Scientist: The target is a bacterial transcriptional regulator of the FadR family, and the site is a helical surface mixing charged and hydrophobic side chains.

Target sequence: MTYSNLPPIEKLRKMLAGRRATAGGRLPPERALAESLKVSRAALRKALAVLEREGKIWRHVGRGTFLGPRPESSPEDVSQVSLGTNPAEIMEARLILEPKLAALAALRATQNDLADMELCLKRSRETPSPGGFEKWDEQLHWTIAQSVGNSLLVTLFAVIHKMRRSNIWGDLKEASLTPVRRRVYSQQHKEVLESFQRRDAVRAERLMREHLETVRNHLLETARVI

Starting nanobody: EVQLVESGGGVVQPGGSLRLSCAASGSTDNIAIMYWYRQAAGIERELIATITWDGSTTYVDSVKGRFTISRDNSENTMYLQMNSLRAEDTGLYYCAARKLVEFGTADYWGQGTLVTVSS

Backbone model:
Amino acid sequence: MTYSNLPPIEKLRKMLAGRRATAGGRLPPERALAESLKVSRAALRKALAVLEREGKIWRHVGRGTFLGPRPESSPEDVSQVSLGTNPAEIMEARLILEPKLAALAALRATQNDLADMELCLKRSRETPSPGGFEKWDEQLHWTIAQSVGNSLLVTLFAVIHKMRRSNIWGDLKEASLTPVRRRVYSQQHKEVLESFQRRDAVRAERLMREHLETVRNHLLETARVI
Amino acid sequence: EVQLVESGGGVVQPGGSLRLSCAASGSTDNIAIMYWYRQAAGIERELIATITWDGSTTYVDSVKGRFTISRDNSENTMYLQMNSLRAEDTGLYYCAARKLVEFGTADYWGQGTLVTVSS
Repeated sequence: MTYSNLPPIEKLRKMLAGRRATAGGRLPPERALAESLKVSRAALRKALAVLEREGKIWRHVGRGTFLGPRPESSPEDVSQVSLGTNPAEIMEARLILEPKLAALAALRATQNDLADMELCLKRSRETPSPGGFEKWDEQLHWTIAQSVGNSLLVTLFAVIHKMRRSNIWGDLKEASLTPVRRRVYSQQHKEVLESFQRRDAVRAERLMREHLETVRNHLLETARVI
Repeated sequence: EVQLVESGGGVVQPGGSLRLSCAASGSTDNIAIMYWYRQAAGIERELIATITWDGSTTYVDSVKGRFTISRDNSENTMYLQMNSLRAEDTGLYYCAARKLVEFGTADYWGQGTLVTVSS
């Protein structure tokens, strides 16, 4: 460090600019850092506070000071996942989870749950618009998930459900929801609900999977044209 | 918002009849299920009858054959016809509704109407 007459904050900026290989890395303890930069610990703390306010570093109580902006992604904040995902990833997750939820719903849904699902189906067939259909489709799948009565599975489904609110999903799905395709989905939904009335878990799982495969294929076809 | 208002309660002799009404107002679209509950003094509120949007009905055993639930969707009104009333039917009768809302359901309750069966 040959910049002994720089302000403490400028010494710190130059030191941080030189740490290219320390991606998200932890900075030395304040005592060591102050000694390295030849500044008082009080001056260092003031400089660190400025850089933290600028988003150049962040601090974790008990774990130290880290280079770069404070991470926005956390286990509790799913909004960052939505920015990094796409319709193909959403459909893959749905195909892993939702057919199994349908199998469980066939065994566990109450008569009240079934009445709710049938109303969702009725409303989805009555609406003339893609947006209205999507609203009732989302409600139907949500009601199926809730009827399973497993709060952890509902939470996992809710993460996928939030991804459907992204602009990319919304625009693609709206373009995909032609009148012909909506009629296909309505018939598939009806068959799934009939399997719930029969308490036929194997049929429910198969029919939900077939429905979601149909949806995925239609989204892929639509994405290739637009 | 759904508001539920019960009416038709009163005092009646054993073996008599009453007809309760539940008028729903406000945002009544997408009410999937409507209910009658009753609560006798010192006892928890019990569900006695249900009717779904498609007209399907259920009853607890103690009222089957004596009570009939019905619904007039054009007037957003539910009814409970109570025949062959007994002393044990005395209580506060509540109307309730389950409405589909964005990403779930909401329950709405009336204030109740009193039915007294006494000689």

Colleague: All structures and binding effects here are evaluated in silico, not measured. Numbering is sequential along each chain; residues we mention above 110 are the target's, and the rest the binder's.

Scientist: If we make Asn30→Phe, Tyr35→Phe, Arg98→Lys and Gly104→Leu, do we lose predicted affinity?

Colleague: Yes, it falls sharply. Asn30 and Tyr35 hydrogen-bond to target Arg123 and Asn112, and Arg98 forms salt bridges with Asp113 and Asp116. Phenylalanine cannot supply those hydrogen bonds, a plausible cost, but the variant has no reliable pose to inspect.

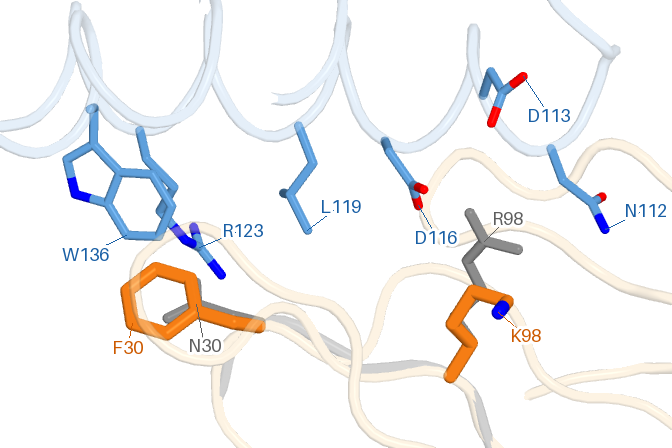
Arg98→Lys and Asn30→Phe near target Asp113, Asp116 and Arg123, overlaid on the earlier pose, with old side chains gray, new ones orange and target residues blue. Each close-up shows one of several predicted models, with close polar atoms joined by dashes; only those that persist from model to model count as bonds in the text.

Scientist: Do Thr52→Arg, Arg98→Lys, Val101→Thr and Phe103→Ile push modelled affinity up or down?

Colleague: Far down. Thr52 rests against target Ala115, and Phe103 against Trp142, His161 and Arg165. The new contacts are uncertain, but arginine may crowd Ala115, and Lys98 may bridge the target's aspartates less well.

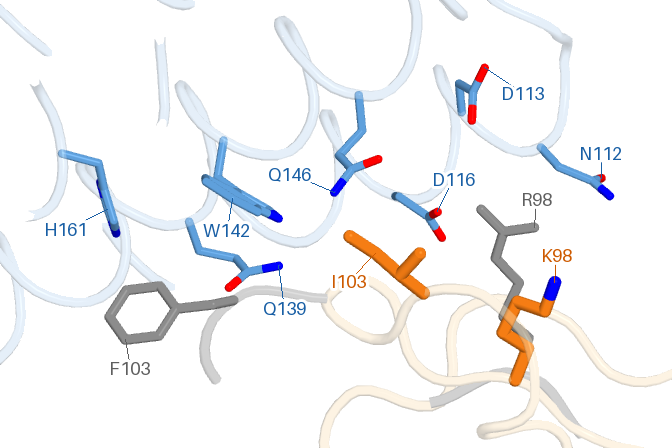
Phe103→Ile and Arg98→Lys on the earlier pose, near target Trp142 and Asp116.

Scientist: Do Tyr35→His, Leu100→Asn and Val101→Tyr undermine what the starting design does well?

Colleague: Yes, predicted binding suffers badly. Leu100 lies against target Asp116 and Leu119, and polar asparagine probably suits that leucine poorly. Histidine might also miss Tyr35's bond to Asn112.

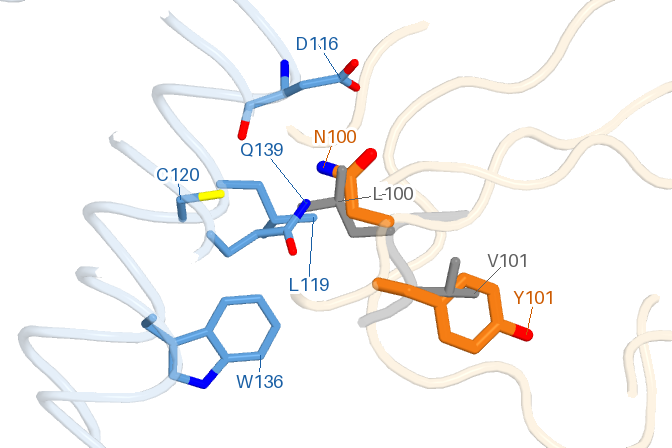
Leu100→Asn and Val101→Tyr on the earlier pose, near target Leu119 and Gln139.

Scientist: Do Asn30→Asp, Ala32→Ser and Phe103→Gly make the binder stick better?

Colleague: Yes, predicted binding improves, and this becomes the working design. Asp30 turns a hydrogen bond with target Arg123 into a salt bridge, while Ser32 hydrogen-bonds to Asp116, which alanine only grazes. Gly103 gives up the ring's packing but keeps the backbone bonds to Gln139 and Trp142. The pose shifts too, so no single substitution can take the credit.

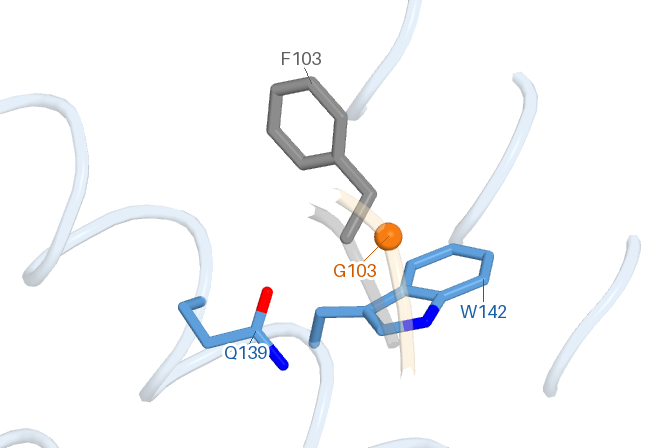
Phe103→Gly near target Gln139 and Trp142, with the old binder overlaid on the new pose.

Scientist: If we make Ser27→Tyr, Asp29→Glu, Trp53→Ile and Glu102→Leu, does computed affinity drop?

Colleague: Yes, steeply. Trp53 hydrogen-bonds to the backbone of target Ala115 and covers Glu118, Leu119 and Lys122. Isoleucine has neither that donor nor that breadth, which may matter, although no dependable pose emerges.

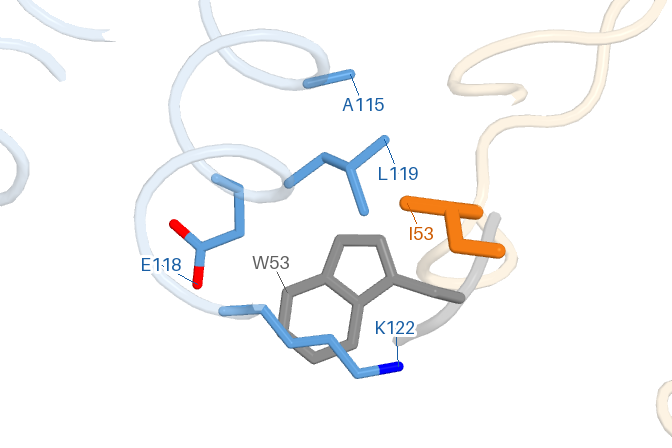
Trp53→Ile beside target Ala115, Glu118, Leu119 and Lys122.

Scientist: Which way do Thr52→Lys and Thr105→Val move predicted affinity?

Colleague: Up, and both join the working design. Lys52 still touches target Ala115, and Val105, like threonine, only brushes Asp116. The pose shifts, bringing Ile33 against Ala115 and Arg98 against Asn112. Yet Asp30 loses its salt bridge, Gly103 loses its bond to Gln139, and Asp54 approaches the like-charged Glu118. The contacts don't clearly explain the gain.

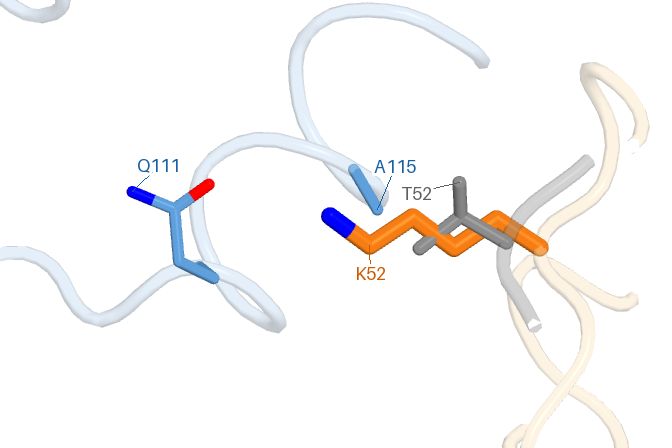
Thr52→Lys beside target Gln111 and Ala115.

Scientist: Do Ser32→Ala, Ile33→Phe and Lys52→Thr undermine the working design?

Colleague: Yes, modelled binding is much weaker. Alanine removes the hydroxyl that bonds to target Asp116, and phenylalanine may be too bulky where Ile33 meets Asn112 and Ala115. Reverting position 52 could contribute too.

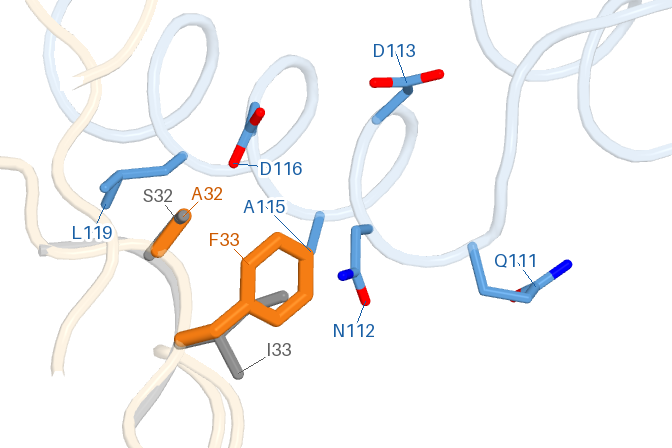
Ile33→Phe and Ser32→Ala on the earlier pose, near target Asn112, Ala115 and Asp116.

Scientist: Would Asp29→Lys, Glu102→Asp and Val105→Leu give a better predicted grip?

Colleague: No, a far worse one. Asp29's backbone bonds to target Arg123, so lysine would bring positive charges together. Glu102 pairs with Arg165 in the working design, and the shorter aspartate may not reach.

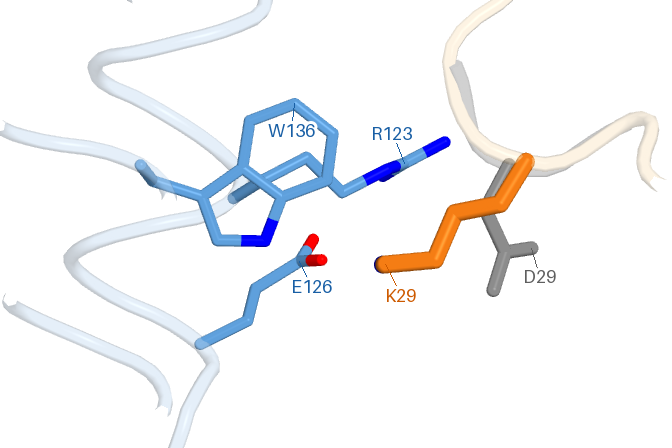
Asp29→Lys on the earlier pose, near target Arg123, Glu126 and Trp136.

Scientist: If we make Arg98→Glu and Gly103→Asp, do we lose modelled affinity?

Colleague: Yes, a great deal. Arg98 pairs with target Asp113 and Asp116, which would probably repel glutamate. Gly103 bonds to Trp142 through its backbone, and adding a side chain could disturb that. This trial cannot separate the effects.

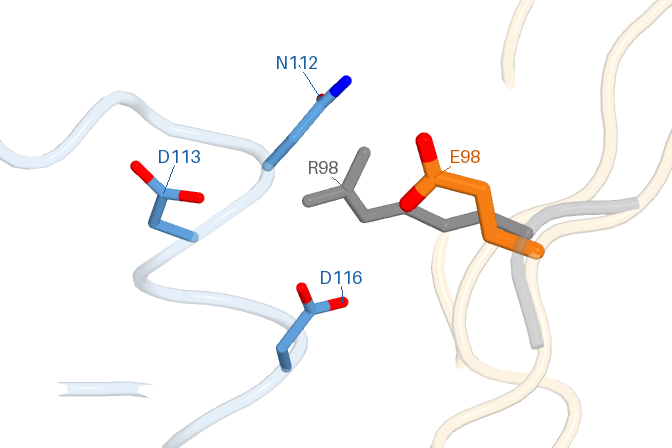
Arg98→Glu on the earlier pose, near target Asn112, Asp113 and Asp116.

Scientist: Do Lys52→Ser, Trp53→Tyr and Val105→Thr raise or lower expected affinity?

Colleague: They lower it greatly. Serine may lose Lys52's contact with target Ala115, and tyrosine, though aromatic, may not reproduce Trp53's bond to that residue's backbone. The variant's placement is too uncertain to tell.

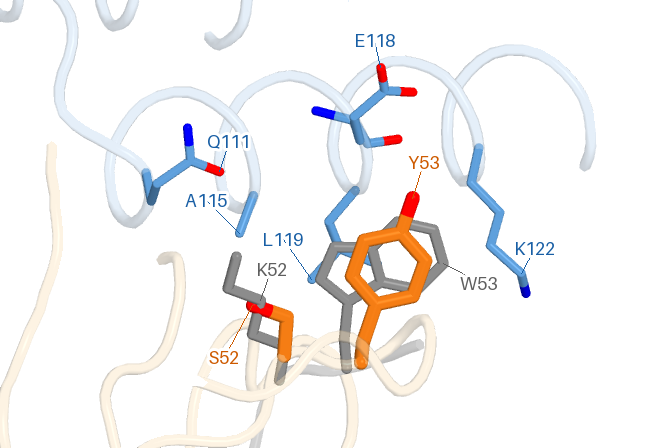
Trp53→Tyr and Lys52→Ser beside target Ala115, Glu118 and Lys122.

Scientist: Do Leu100→His and Glu102→Thr undercut the working design?

Colleague: Yes, predicted binding drops severely. Leu100 now sits against target Asp116 and Gln139, where a polar ring may fit poorly. Threonine also lacks the charge for Glu102's salt bridge to Arg165.

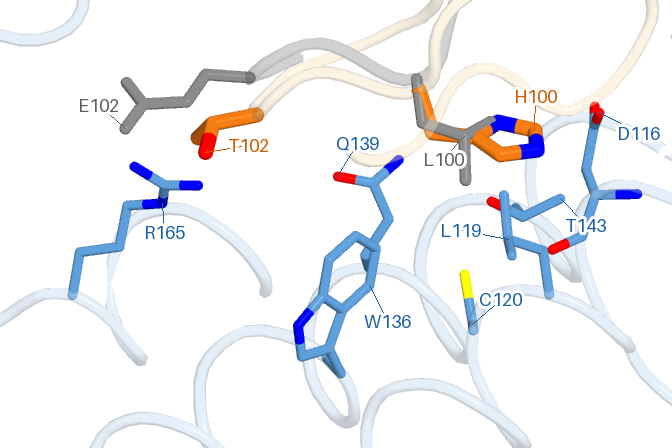
Leu100→His and Glu102→Thr on the earlier pose, near target Asp116, Gln139 and Arg165.

Scientist: Do Ile33→Val, Lys52→Ser and Val105→Thr help the binder stick?

Colleague: No, computed binding worsens, though less drastically. Val33 keeps contact with target Asn112 but loses Ala115, which Ser52 scarcely reaches, and Thr105 stays peripheral. Asp30 regains its salt bridge as Asp29 loses its bond to Arg123. Thinner packing around Ala115 may be the cost.

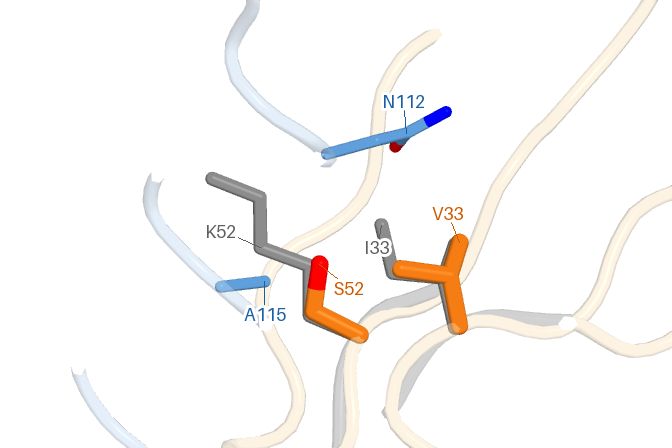
Ile33→Val and Lys52→Ser near target Asn112 and Ala115, with the old binder overlaid on the new pose.

Scientist: With Tyr35→Asp, Leu100→Asn and Val105→Gly, do we lose predicted affinity?

Colleague: Yes, heavily. Aspartate is probably too short for Tyr35's bond to target Asn112, asparagine replaces Leu100's hydrophobic surface, and glycine may loosen CDR3. No trustworthy pose settles which matters.

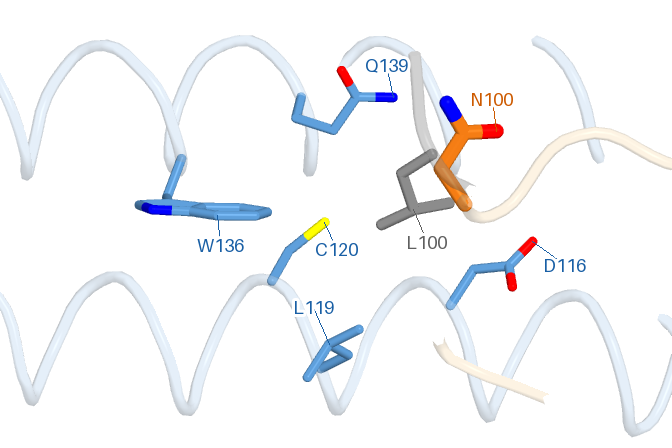
Leu100→Asn on the earlier pose, near target Asp116, Leu119 and Gln139.

Scientist: Do Ser32→Leu, Ile33→Lys, Trp53→Tyr and Gly103→Phe send computed affinity up or down?

Colleague: Down, by a lot. Leucine cannot make Ser32's hydrogen bond to target Asp116 and may crowd it, while Lys33 and Tyr53 could upset the packing around Ala115. Phe103 fits in the starting design, so its part is unclear.

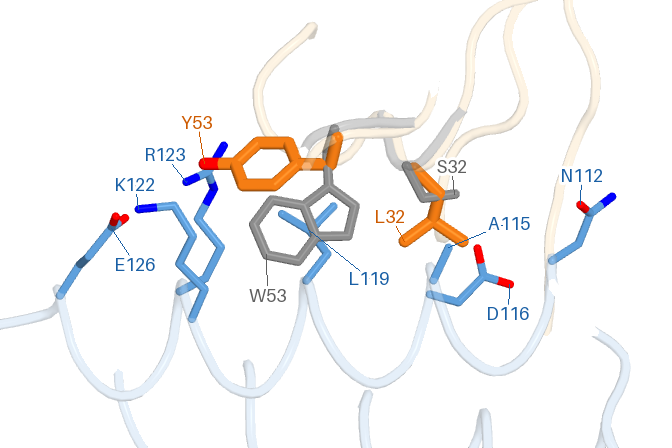
Trp53→Tyr and Ser32→Leu on the earlier pose, near target Ala115, Asp116 and Lys122.

Scientist: Do Ile33→Val, Trp53→Asp, Thr58→Ser and Asp107→Leu undermine the working design?

Colleague: No, they improve its predicted binding, and all are carried forward. Asp53 trades tryptophan's packing and hydrogen bond for a salt bridge with target Lys122, which neither isoleucine nor tyrosine could offer. Val33 only skims Asn112 and Ala115, while Ser58 and Leu107 make no stable target contact. Elsewhere, Asp30 pairs with Arg123 again, Ser32 meets Leu119, and Tyr35 settles against Asn112. Charge matching plausibly helps, but it isn't isolated.

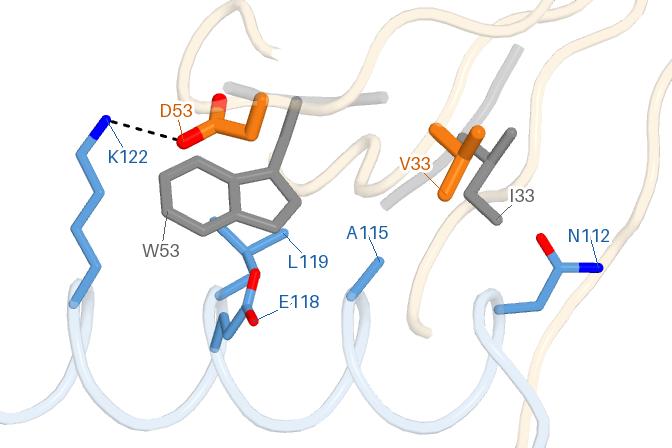
Trp53→Asp and Ile33→Val beside target Asn112, Ala115 and Lys122.

Scientist: Do Ser32→Thr, Asp53→Trp and Leu100→Met make it stick better?

Colleague: No, predicted binding is far worse. Thr32 keeps the bond to target Asp116, Trp53 recovers its old contacts, and Met100 extends to Cys120 and Gln139. However, the salt bridges from Asp53 to Lys122, Asp30 to Arg123 and Lys52 to Glu118 all disappear. The added packing apparently cannot compensate.

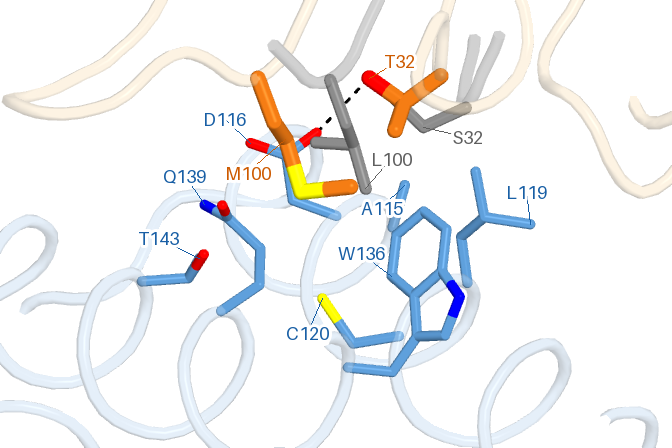
Leu100→Met and Ser32→Thr beside target Asp116, Leu119, Cys120 and Gln139.

Scientist: Which design comes out best overall?

Colleague: The one carrying Asn30→Asp, Ala32→Ser, Ile33→Val, Thr52→Lys, Trp53→Asp, Thr58→Ser, Phe103→Gly, Thr105→Val and Asp107→Leu. It is predicted to bind far better than the start, with moderate confidence in its interface.

Final sequence: EVQLVESGGGVVQPGGSLRLSCAASGSTDDISVMYWYRQAAGIERELIATIKDDGSTSYVDSVKGRFTISRDNSENTMYLQMNSLRAEDTGLYYCAARKLVEGGVALYWGQGTLVTVSS

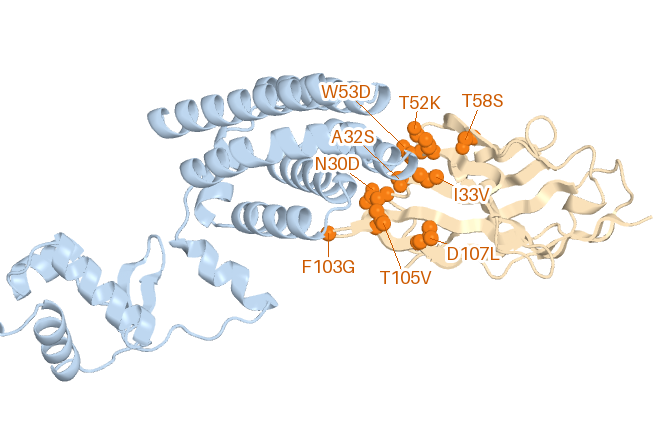
The final complex, with the target pale blue, the binder pale orange and side chains that differ from the start as orange spheres.

Scientist: So what does this target want from a binder?

Colleague: The predictions favor complementary charges: binder Asp30, Asp53 and Glu102 facing target Arg123, Lys122 and Arg165, and binder Lys52 and Arg98 facing Glu118 and Asp116. They also favor a small hydroxyl side chain at 32 for Asp116, tyrosine at 35 for Asn112, leucine at 100 against Leu119, and glycine at 103, whose backbone bonds to Trp142.

Substitutions come in groups, so each preference is an inference. Still, the predictions argue against reversing charge at binder positions 29 or 98, adding bulk at 32 or 33, putting polar residues at 100, or gaining packing at the expense of salt bridges.